A phenylalanine stands out from a helix of the target, a putative Gcn5-related N-acetyltransferase from Brochothrix, and the starting design, a 63-residue minibinder, closes around its ring with side chains from both helix and sheet.

Target sequence: MSEWQVKKLEEMTARELFAILYTRSEVFVVEQECVFQEPTIEDLTCLHVFKVDEKQDLVAYARIIDNEEYITFGRVITASKYRGTGEGQKLLTTVMAEINKRYPNRPVKIQAQAYLEKFYGSFGFKSVSDYYLEDDIKHIDMAK

Starting binder sequence: MRKLFTFYSDPELARRASPEFRARYRESLEEAKEIVDASDADFALKIEADRESGALWITLYLR

A model of the two together, with the target as the first chain:
Amino acid sequence: MSEWQVKKLEEMTARELFAILYTRSEVFVVEQECVFQEPTIEDLTCLHVFKVDEKQDLVAYARIIDNEEYITFGRVITASKYRGTGEGQKLLTTVMAEINKRYPNRPVKIQAQAYLEKFYGSFGFKSVSDYYLEDDIKHIDMAK
Amino acid sequence: MRKLFTFYSDPELARRASPEFRARYRESLEEAKEIVDASDADFALKIEADRESGALWITLYLR
């Protein structure tokens, strides 16, 4: 089990990038049957936050995006093998630590899947919109 | 170099995603995973973008 990594695309090995894209494709394209693009242009410039296991399979992942007006993060996943093990909490602790370190005093906004509203709330996020559907999945905007 | 899989971003793909396409995509992705897992060879990723369409391809190659 490796440590948490925070890397730009050009800093990753081919195996690391494959682990990320494989897992994102399994979760968002296959499991959720969402009609959206993988990968996306933001992958070229974001900070990728991830951990791999001893087999080089992904444990958990998120990406941090600076769009100049605010900081956001998304593509939050825990690989199916690691769900319910606390890795999602560790992922978000790492993401928030990196945001606070690199982008102090910047507003942070996310488009959260509704079932994660209390989870993000435990990190200080507050809801700032009504619920809405995106790709038939219920969402709420949250800010910190 | 041997092409194993392409991670593909395209608005036309999103619009045309059928159950058959998803099944073939899944099969191809799992085949690439098996090769990656079974090999200690060097892999390369090639990133290509079409500025006019905004499409993005990331292709995995076995060296």

Every structure and binding outcome here is predicted, not measured.

That ring is target Phe18, initially surrounded by binder Phe7, Ala32, Lys33, Val36 and Leu60. The binder's second helix continues past target Tyr22, Ser25 and Val29, while its third strand sets Leu56 against target Pro39, Thr40 and Leu44. Each design is made from, and compared with, the best so far, called the parent sequence. All mutations are in the binder.

## Design 1: positions 8, 56 and 60

Tyr8→Glu + Leu56→Lys + Leu60→Pro is predicted to bind far more weakly and is dropped. No reliable pose emerges, so we have only the old contacts to go on. Lysine puts a charge where leucine met target Pro39, Thr40 and Leu44, and proline replaces a partner of target Phe18 while probably distorting the strand. Binder Tyr8 had only grazed the target.

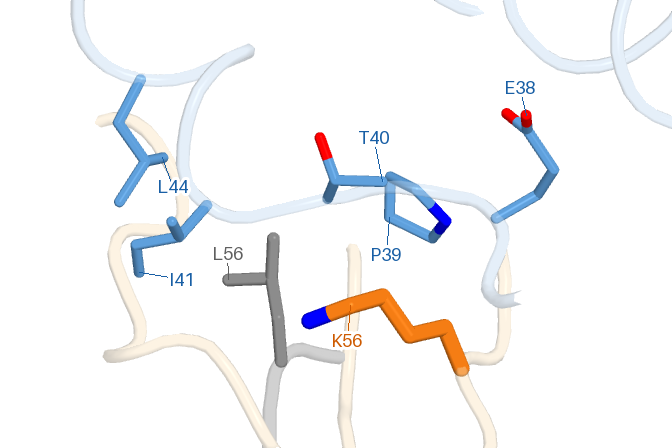
Leu56→Lys laid onto the earlier pose, with the old side chain gray, the new one orange, and target residues including Pro39, Thr40 and Leu44 blue. The close-ups each come from a single predicted structure, whose polar contacts are dashed; only those that persist from model to model count as bonds in the text.

## Design 2: positions 8, 10 and 39

Tyr8→Phe + Asp10→Ala + Ser39→Glu is predicted to bind more tightly and becomes the parent sequence. The contacts do not readily explain why. Binder positions 8 and 10 still only brush the target, and hydrogen bonds to target Arg15 and Pro39 disappear. In return, binder Arg22 rests against target Glu33, and binder Leu29 against target Ser25.

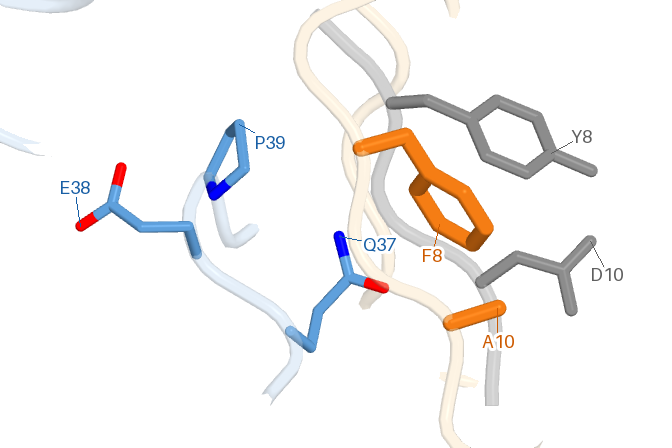
Tyr8→Phe and Asp10→Ala beside target Gln37, Glu38 and Pro39.

## Design 3: positions 8, 9 and 56

With Phe8→Asn + Ser9→Leu + Leu56→Glu, predicted binding is much weaker, and the parent sequence stands. The two loop positions remain marginal, but binder Glu56 abandons target Pro39, Thr40 and Leu44 and just grazes Ile41. A carboxylate is costly to strip of water, which likely makes it a poor match for this largely nonpolar patch.

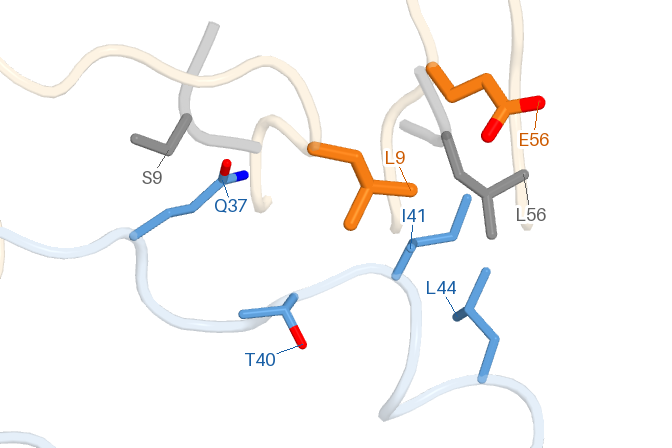
Leu56→Glu and Ser9→Leu near target Gln37, Thr40, Ile41 and Leu44, with the old binder laid onto the new pose.

## Design 4: positions 29, 30 and 56

Leu29→Lys + Glu30→Arg + Leu56→Thr is predicted to bind far more weakly and is discarded. Binder Lys29 looks well placed, hydrogen bonding to target Ser25 and the Tyr22 backbone and forming a salt bridge with target Glu26. However, binder position 30 loses its hydrogen bond to target Tyr22, and the shorter Thr56 no longer reaches target Leu44. The new polar contacts may not repay the lost packing and the partial burial of a lysine.

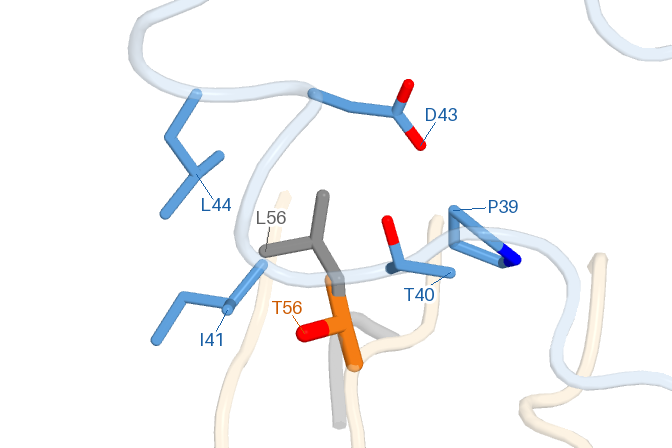
Leu56→Thr facing target Pro39, Thr40 and Leu44.

## Design 5: positions 1, 51 and 56

The prediction for Met1→Glu + Arg51→Pro + Leu56→Arg is weaker binding, so none is kept. Binder position 1 stays clear of the target, and Pro51 gives up the arginine's contact with target Ile41. Binder Arg56 lies against target Ile41 and Leu44, plausibly using its aliphatic stem, but leaves Pro39 and Thr40, which leucine covered.

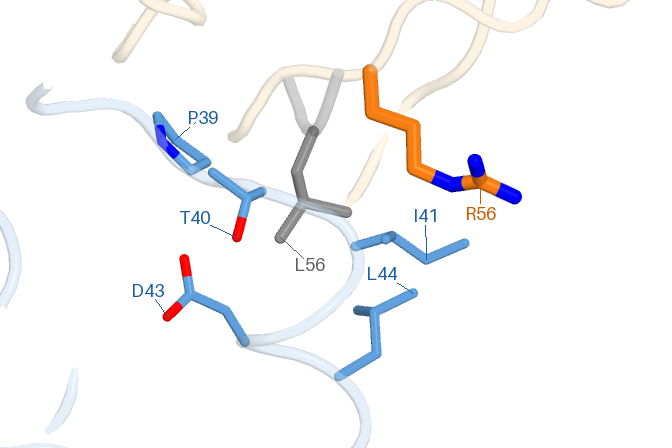
Leu56→Arg beside target Pro39, Thr40, Ile41 and Leu44.

## Design 6: positions 22, 36 and 56

Arg22→Met + Val36→Tyr + Leu56→Ser is predicted to bind much more weakly and is set aside. The complex cannot be placed with confidence, so any explanation is tentative. Tyrosine may be too bulky where valine fitted against target Arg15 and Phe18, and serine offers little of leucine's nonpolar surface. The arginine that met target Glu33 is also gone.

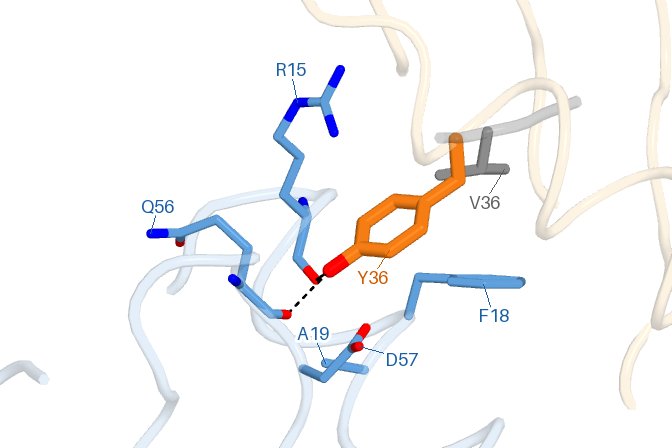
Val36→Tyr near target Arg15, Phe18 and Asp57.

## Design 7: positions 7, 14 and 25

Phe7→Tyr + Ala14→Gln + Tyr25→Ile weakens predicted binding, leaving the parent sequence in place. Binder Tyr7 keeps target Leu21 but loses Phe18, perhaps because its hydroxyl is awkward in a nonpolar setting. Binder Ile25 loses both the hydrogen bond to target Ser25 and the packing against Ser25 and Val29, while binder Gln14 only skims target Val35. Any of these could contribute.

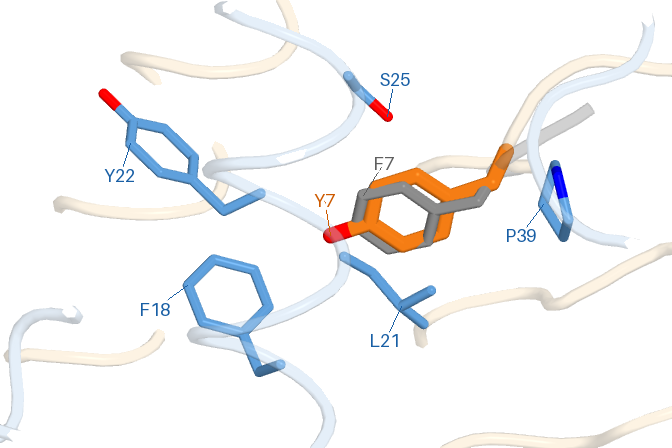
Phe7→Tyr among target Phe18, Leu21 and Tyr22.

## Design 8: positions 13, 25 and 36

Leu13→Arg + Tyr25→Met + Val36→Leu is predicted to bind more weakly and is not retained. Binder Met25 covers target Val29 and Val30 but has no hydroxyl to offer target Ser25. Binder Leu36 holds target Phe18 but loses Arg15, and binder Arg13 finds no steady partner. A new salt bridge from binder Arg22 to target Glu33 apparently does not compensate.

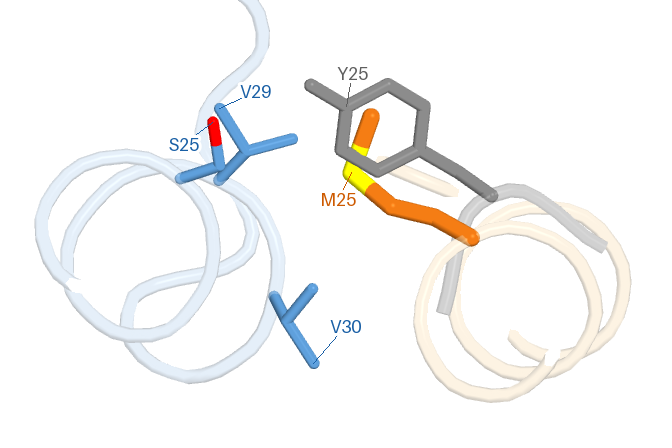
Tyr25→Met alongside target Ser25, Val29 and Val30.

## Design 9: positions 30, 49 and 56

Glu30→Arg + Ala49→Val + Leu56→Ile leaves predicted binding about the same, and the parent sequence stays. Binder Ile56 preserves the contacts with target Pro39, Thr40 and Leu44, suggesting that this patch accepts an aliphatic side chain of leucine's size. Binder Val49 remains peripheral, and Arg30 lets go of target Tyr22 with no evident net cost.

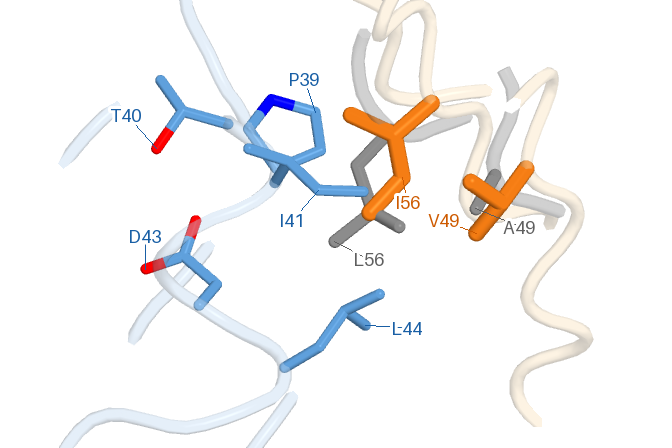
Leu56→Ile and Ala49→Val near target Pro39, Thr40, Ile41 and Leu44.

## Design 10: positions 21 and 30

Phe21→Leu + Glu30→Arg is predicted to bind more tightly, and both mutations are carried forward. Binder Leu21 nestles against target Phe36, whereas the phenylalanine made no steady contact. The binder's loop engages too: Phe8 meets the same ring, and backbone hydrogen bonds join binder Phe8 to target Glu38 and binder Ala10 to target Phe36.

Binder Arg30 only brushes target Tyr22, losing the glutamate's hydrogen bond. The smaller leucine may let the target's loop settle against the binder, though neither mutation is tested alone.

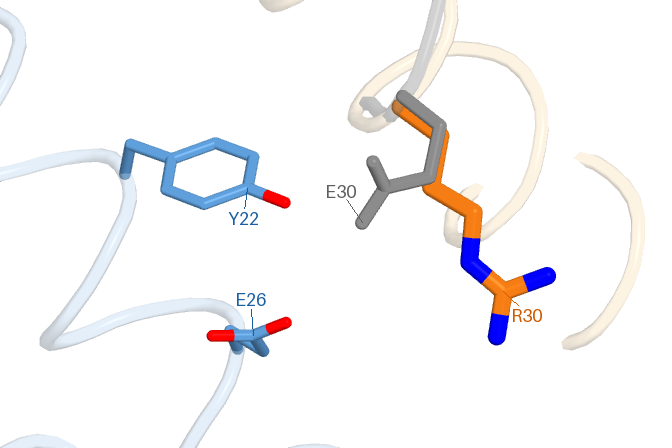
Glu30→Arg beside target Tyr22 and Glu26.

## Design 11: positions 7, 8 and 43

Predicted binding falls sharply with Phe7→Ile + Phe8→Trp + Phe43→Gln, which is rejected. Binder position 7 loses target Phe18, Leu21 and Tyr22, and binder position 43 loses target Ala14 and Arg15. The pose shifts, undoing the backbone bonds to target Phe36 and Glu38 and much of the packing around Phe36. Removing the rings at 7 and 43 probably unseats the sheet, although the bulky tryptophan may share the blame.

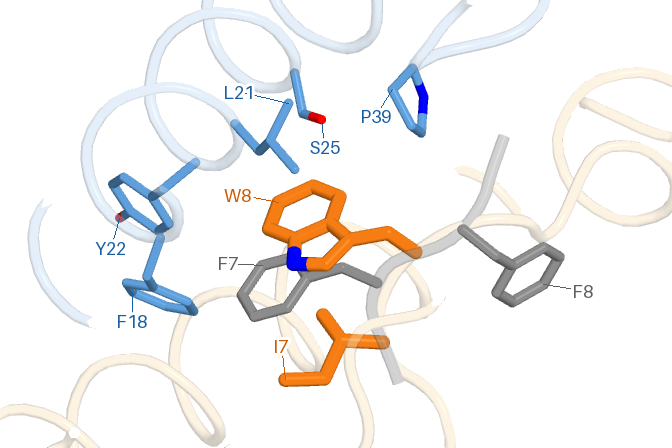
Phe7→Ile and Phe8→Trp near target Phe18, Leu21, Tyr22 and Pro39, with the old binder laid onto the new pose.

## Design 12: positions 10, 34 and 55

Ala10→Asp + Glu34→Arg + Ala55→Ser is predicted to bind more tightly, giving a new parent sequence. The restored binder Asp10 keeps the backbone bond to target Phe36, binder Arg34 has no steady partner, and Ser55 only grazes target Ile41. The contacts therefore leave the gain unexplained. Arginine might suit this acidic target at longer range, but that is conjecture.

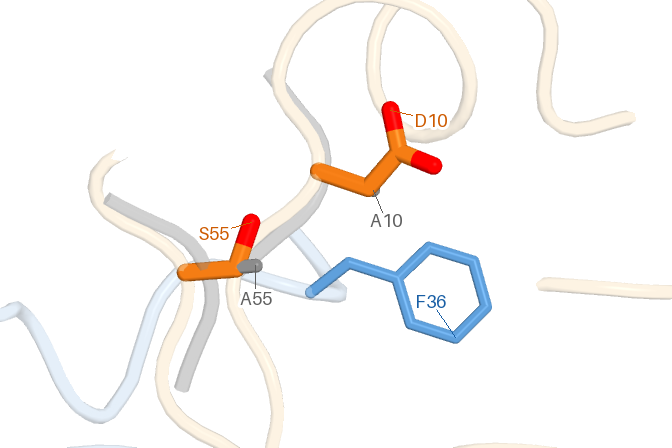
Ala10→Asp and Ala55→Ser, shown with target Phe36.

## Design 13: positions 14, 25 and 55

Ala14→Met + Tyr25→Ala + Ser55→Val is predicted to bind far more weakly and goes no further. Binder Tyr25 had spanned target Val29, Val35 and Phe36, and alanine reaches none of them. Although binder Met14 gains packing against target Val35 and Phe36, binder Phe8, Leu13 and Leu21 all lose their hold on Phe36. The tyrosine may thus organize the whole cluster. Binder position 55 loses only a glancing contact.

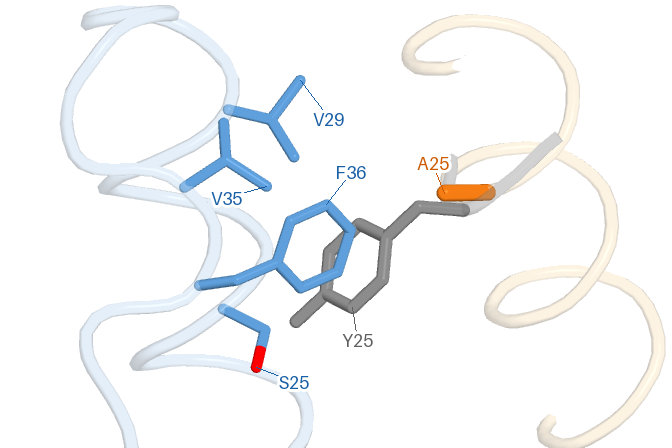
Tyr25→Ala opposite target Ser25, Val29, Val35 and Phe36.

## Design 14: positions 21 and 44

For Leu21→Gln + Ala44→Val, predicted binding is essentially unchanged, and neither is adopted. Binder Gln21 loses contact with target Phe36, position 44 remains off the interface, and the salt bridge from binder Asp37 to target Arg15 disappears. The leucine's own contact therefore seems dispensable, and the gain in design 10 may owe more to removing the phenylalanine.

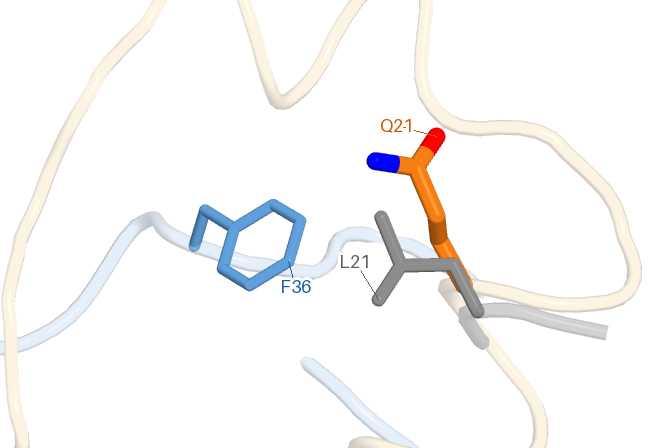
Leu21→Gln next to target Phe36.

## Design 15: positions 39, 46 and 48

Glu39→Asp + Lys46→His + Glu48→Asp is predicted to bind about as tightly as the parent sequence, which is retained. None of these positions steadily touches the target, before or after. Binder Asp37 again loses its salt bridge to target Arg15, suggesting that this pair contributes little.

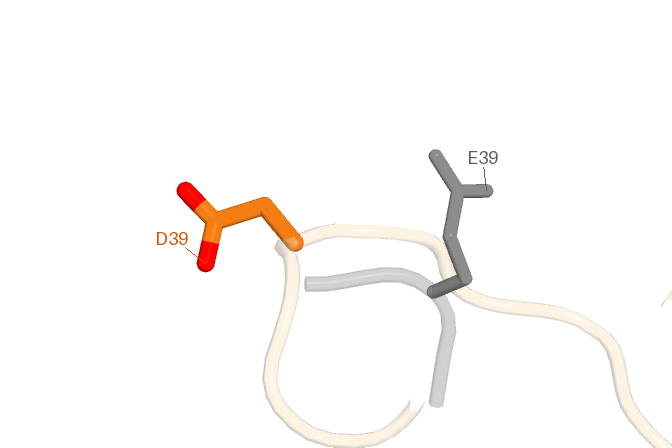
Glu39→Asp with the old binder laid onto the new pose and no target residue close enough to draw.

## Design 16: positions 7, 9 and 29

Phe7→Asn + Ser9→Met + Leu29→Tyr gives much weaker predicted binding and is dropped. The binder's small, polar Asn7 leaves target Phe18, Leu21 and Tyr22, and its Met9 loses target Gln37. The backbone bonds to target Phe36 and Glu38 also break. Binder Tyr29 keeps the leucine's contacts and adds target Glu26, so the damage more likely begins at positions 7 and 9.

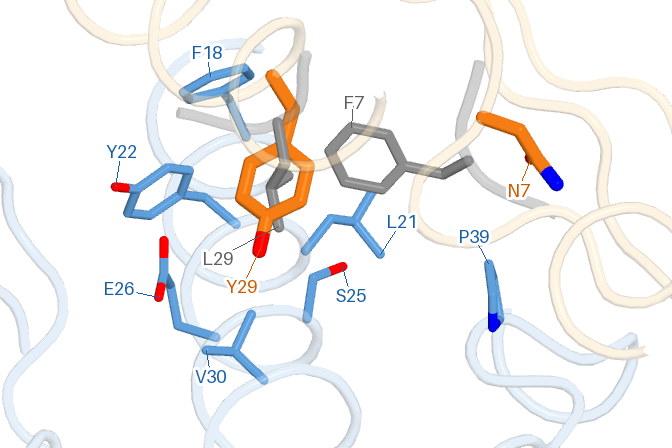
Leu29→Tyr and Phe7→Asn among target Phe18, Leu21, Tyr22, Ser25 and Glu26.

## Design 17: positions 8 and 10

Phe8→Tyr + Asp10→Ser makes no appreciable difference to predicted binding, so the parent sequence stands. Binder position 8 stops packing against target Phe36, and binder Asp37 loses its salt bridge, but the backbone bonds to target Glu38 and Phe36 survive. That fits a loop whose main chain matters more than these particular side chains.

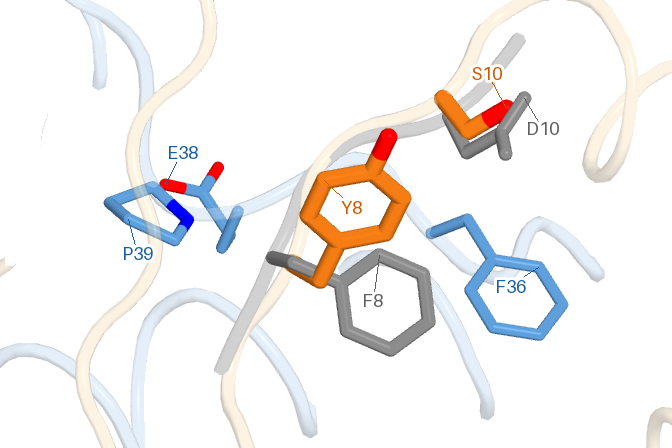
Phe8→Tyr and Asp10→Ser along target Phe36, Glu38 and Pro39.

## What the target wants

The best overall is design 12, predicted to bind far more tightly than the start, with a confidently modelled interface. It carries Tyr8→Phe + Phe21→Leu + Glu30→Arg + Glu34→Arg + Ser39→Glu + Ala55→Ser, position 10 having returned to aspartate.

Final binder sequence: MRKLFTFFSDPELARRASPELRARYRESLREAKRIVDAEDADFALKIEADRESGSLWITLYLR

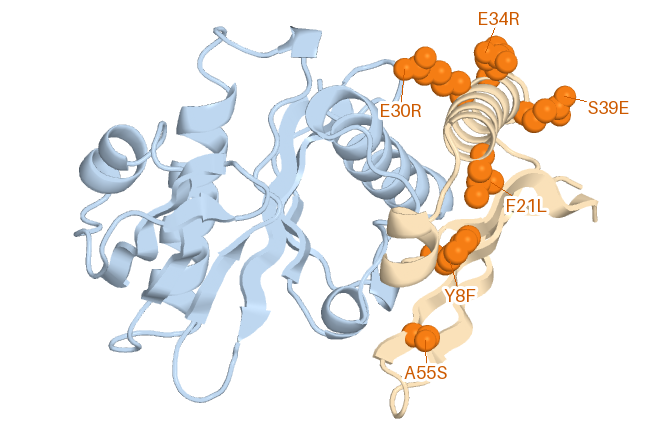
The final complex, with the target pale blue, the binder pale orange, and side chains that differ from the start as orange spheres.

The predictions favor a broad nonpolar face, though mutations always came in groups and individual roles are inferred. Phenylalanine at binder position 7 covers target Phe18, Leu21 and Tyr22, with binder Leu29, Val36, Phe43, Leu45, Ile58 and Leu60 filling in along that target helix. At binder position 56, leucine or isoleucine suits target Pro39, Thr40 and Leu44.

Around target Phe36, the predictions favor tyrosine at binder position 25, a side chain smaller than phenylalanine at 21, and a loop whose positions 8 and 10 pair their backbones with target Glu38 and Phe36. Salt bridges look secondary: binder Arg30 pairs with target Glu26 in the final model, but its value is never isolated, and the bridge from binder Asp37 can go without apparent cost.

The changes to avoid are those that accompany weaker predicted binding: charged or small polar residues at binder position 56, replacement of binder Phe7 or Tyr25 and, less certainly, extra bulk at 36 or proline in the third strand. Added polar contacts do not appear to make up for lost hydrophobic packing.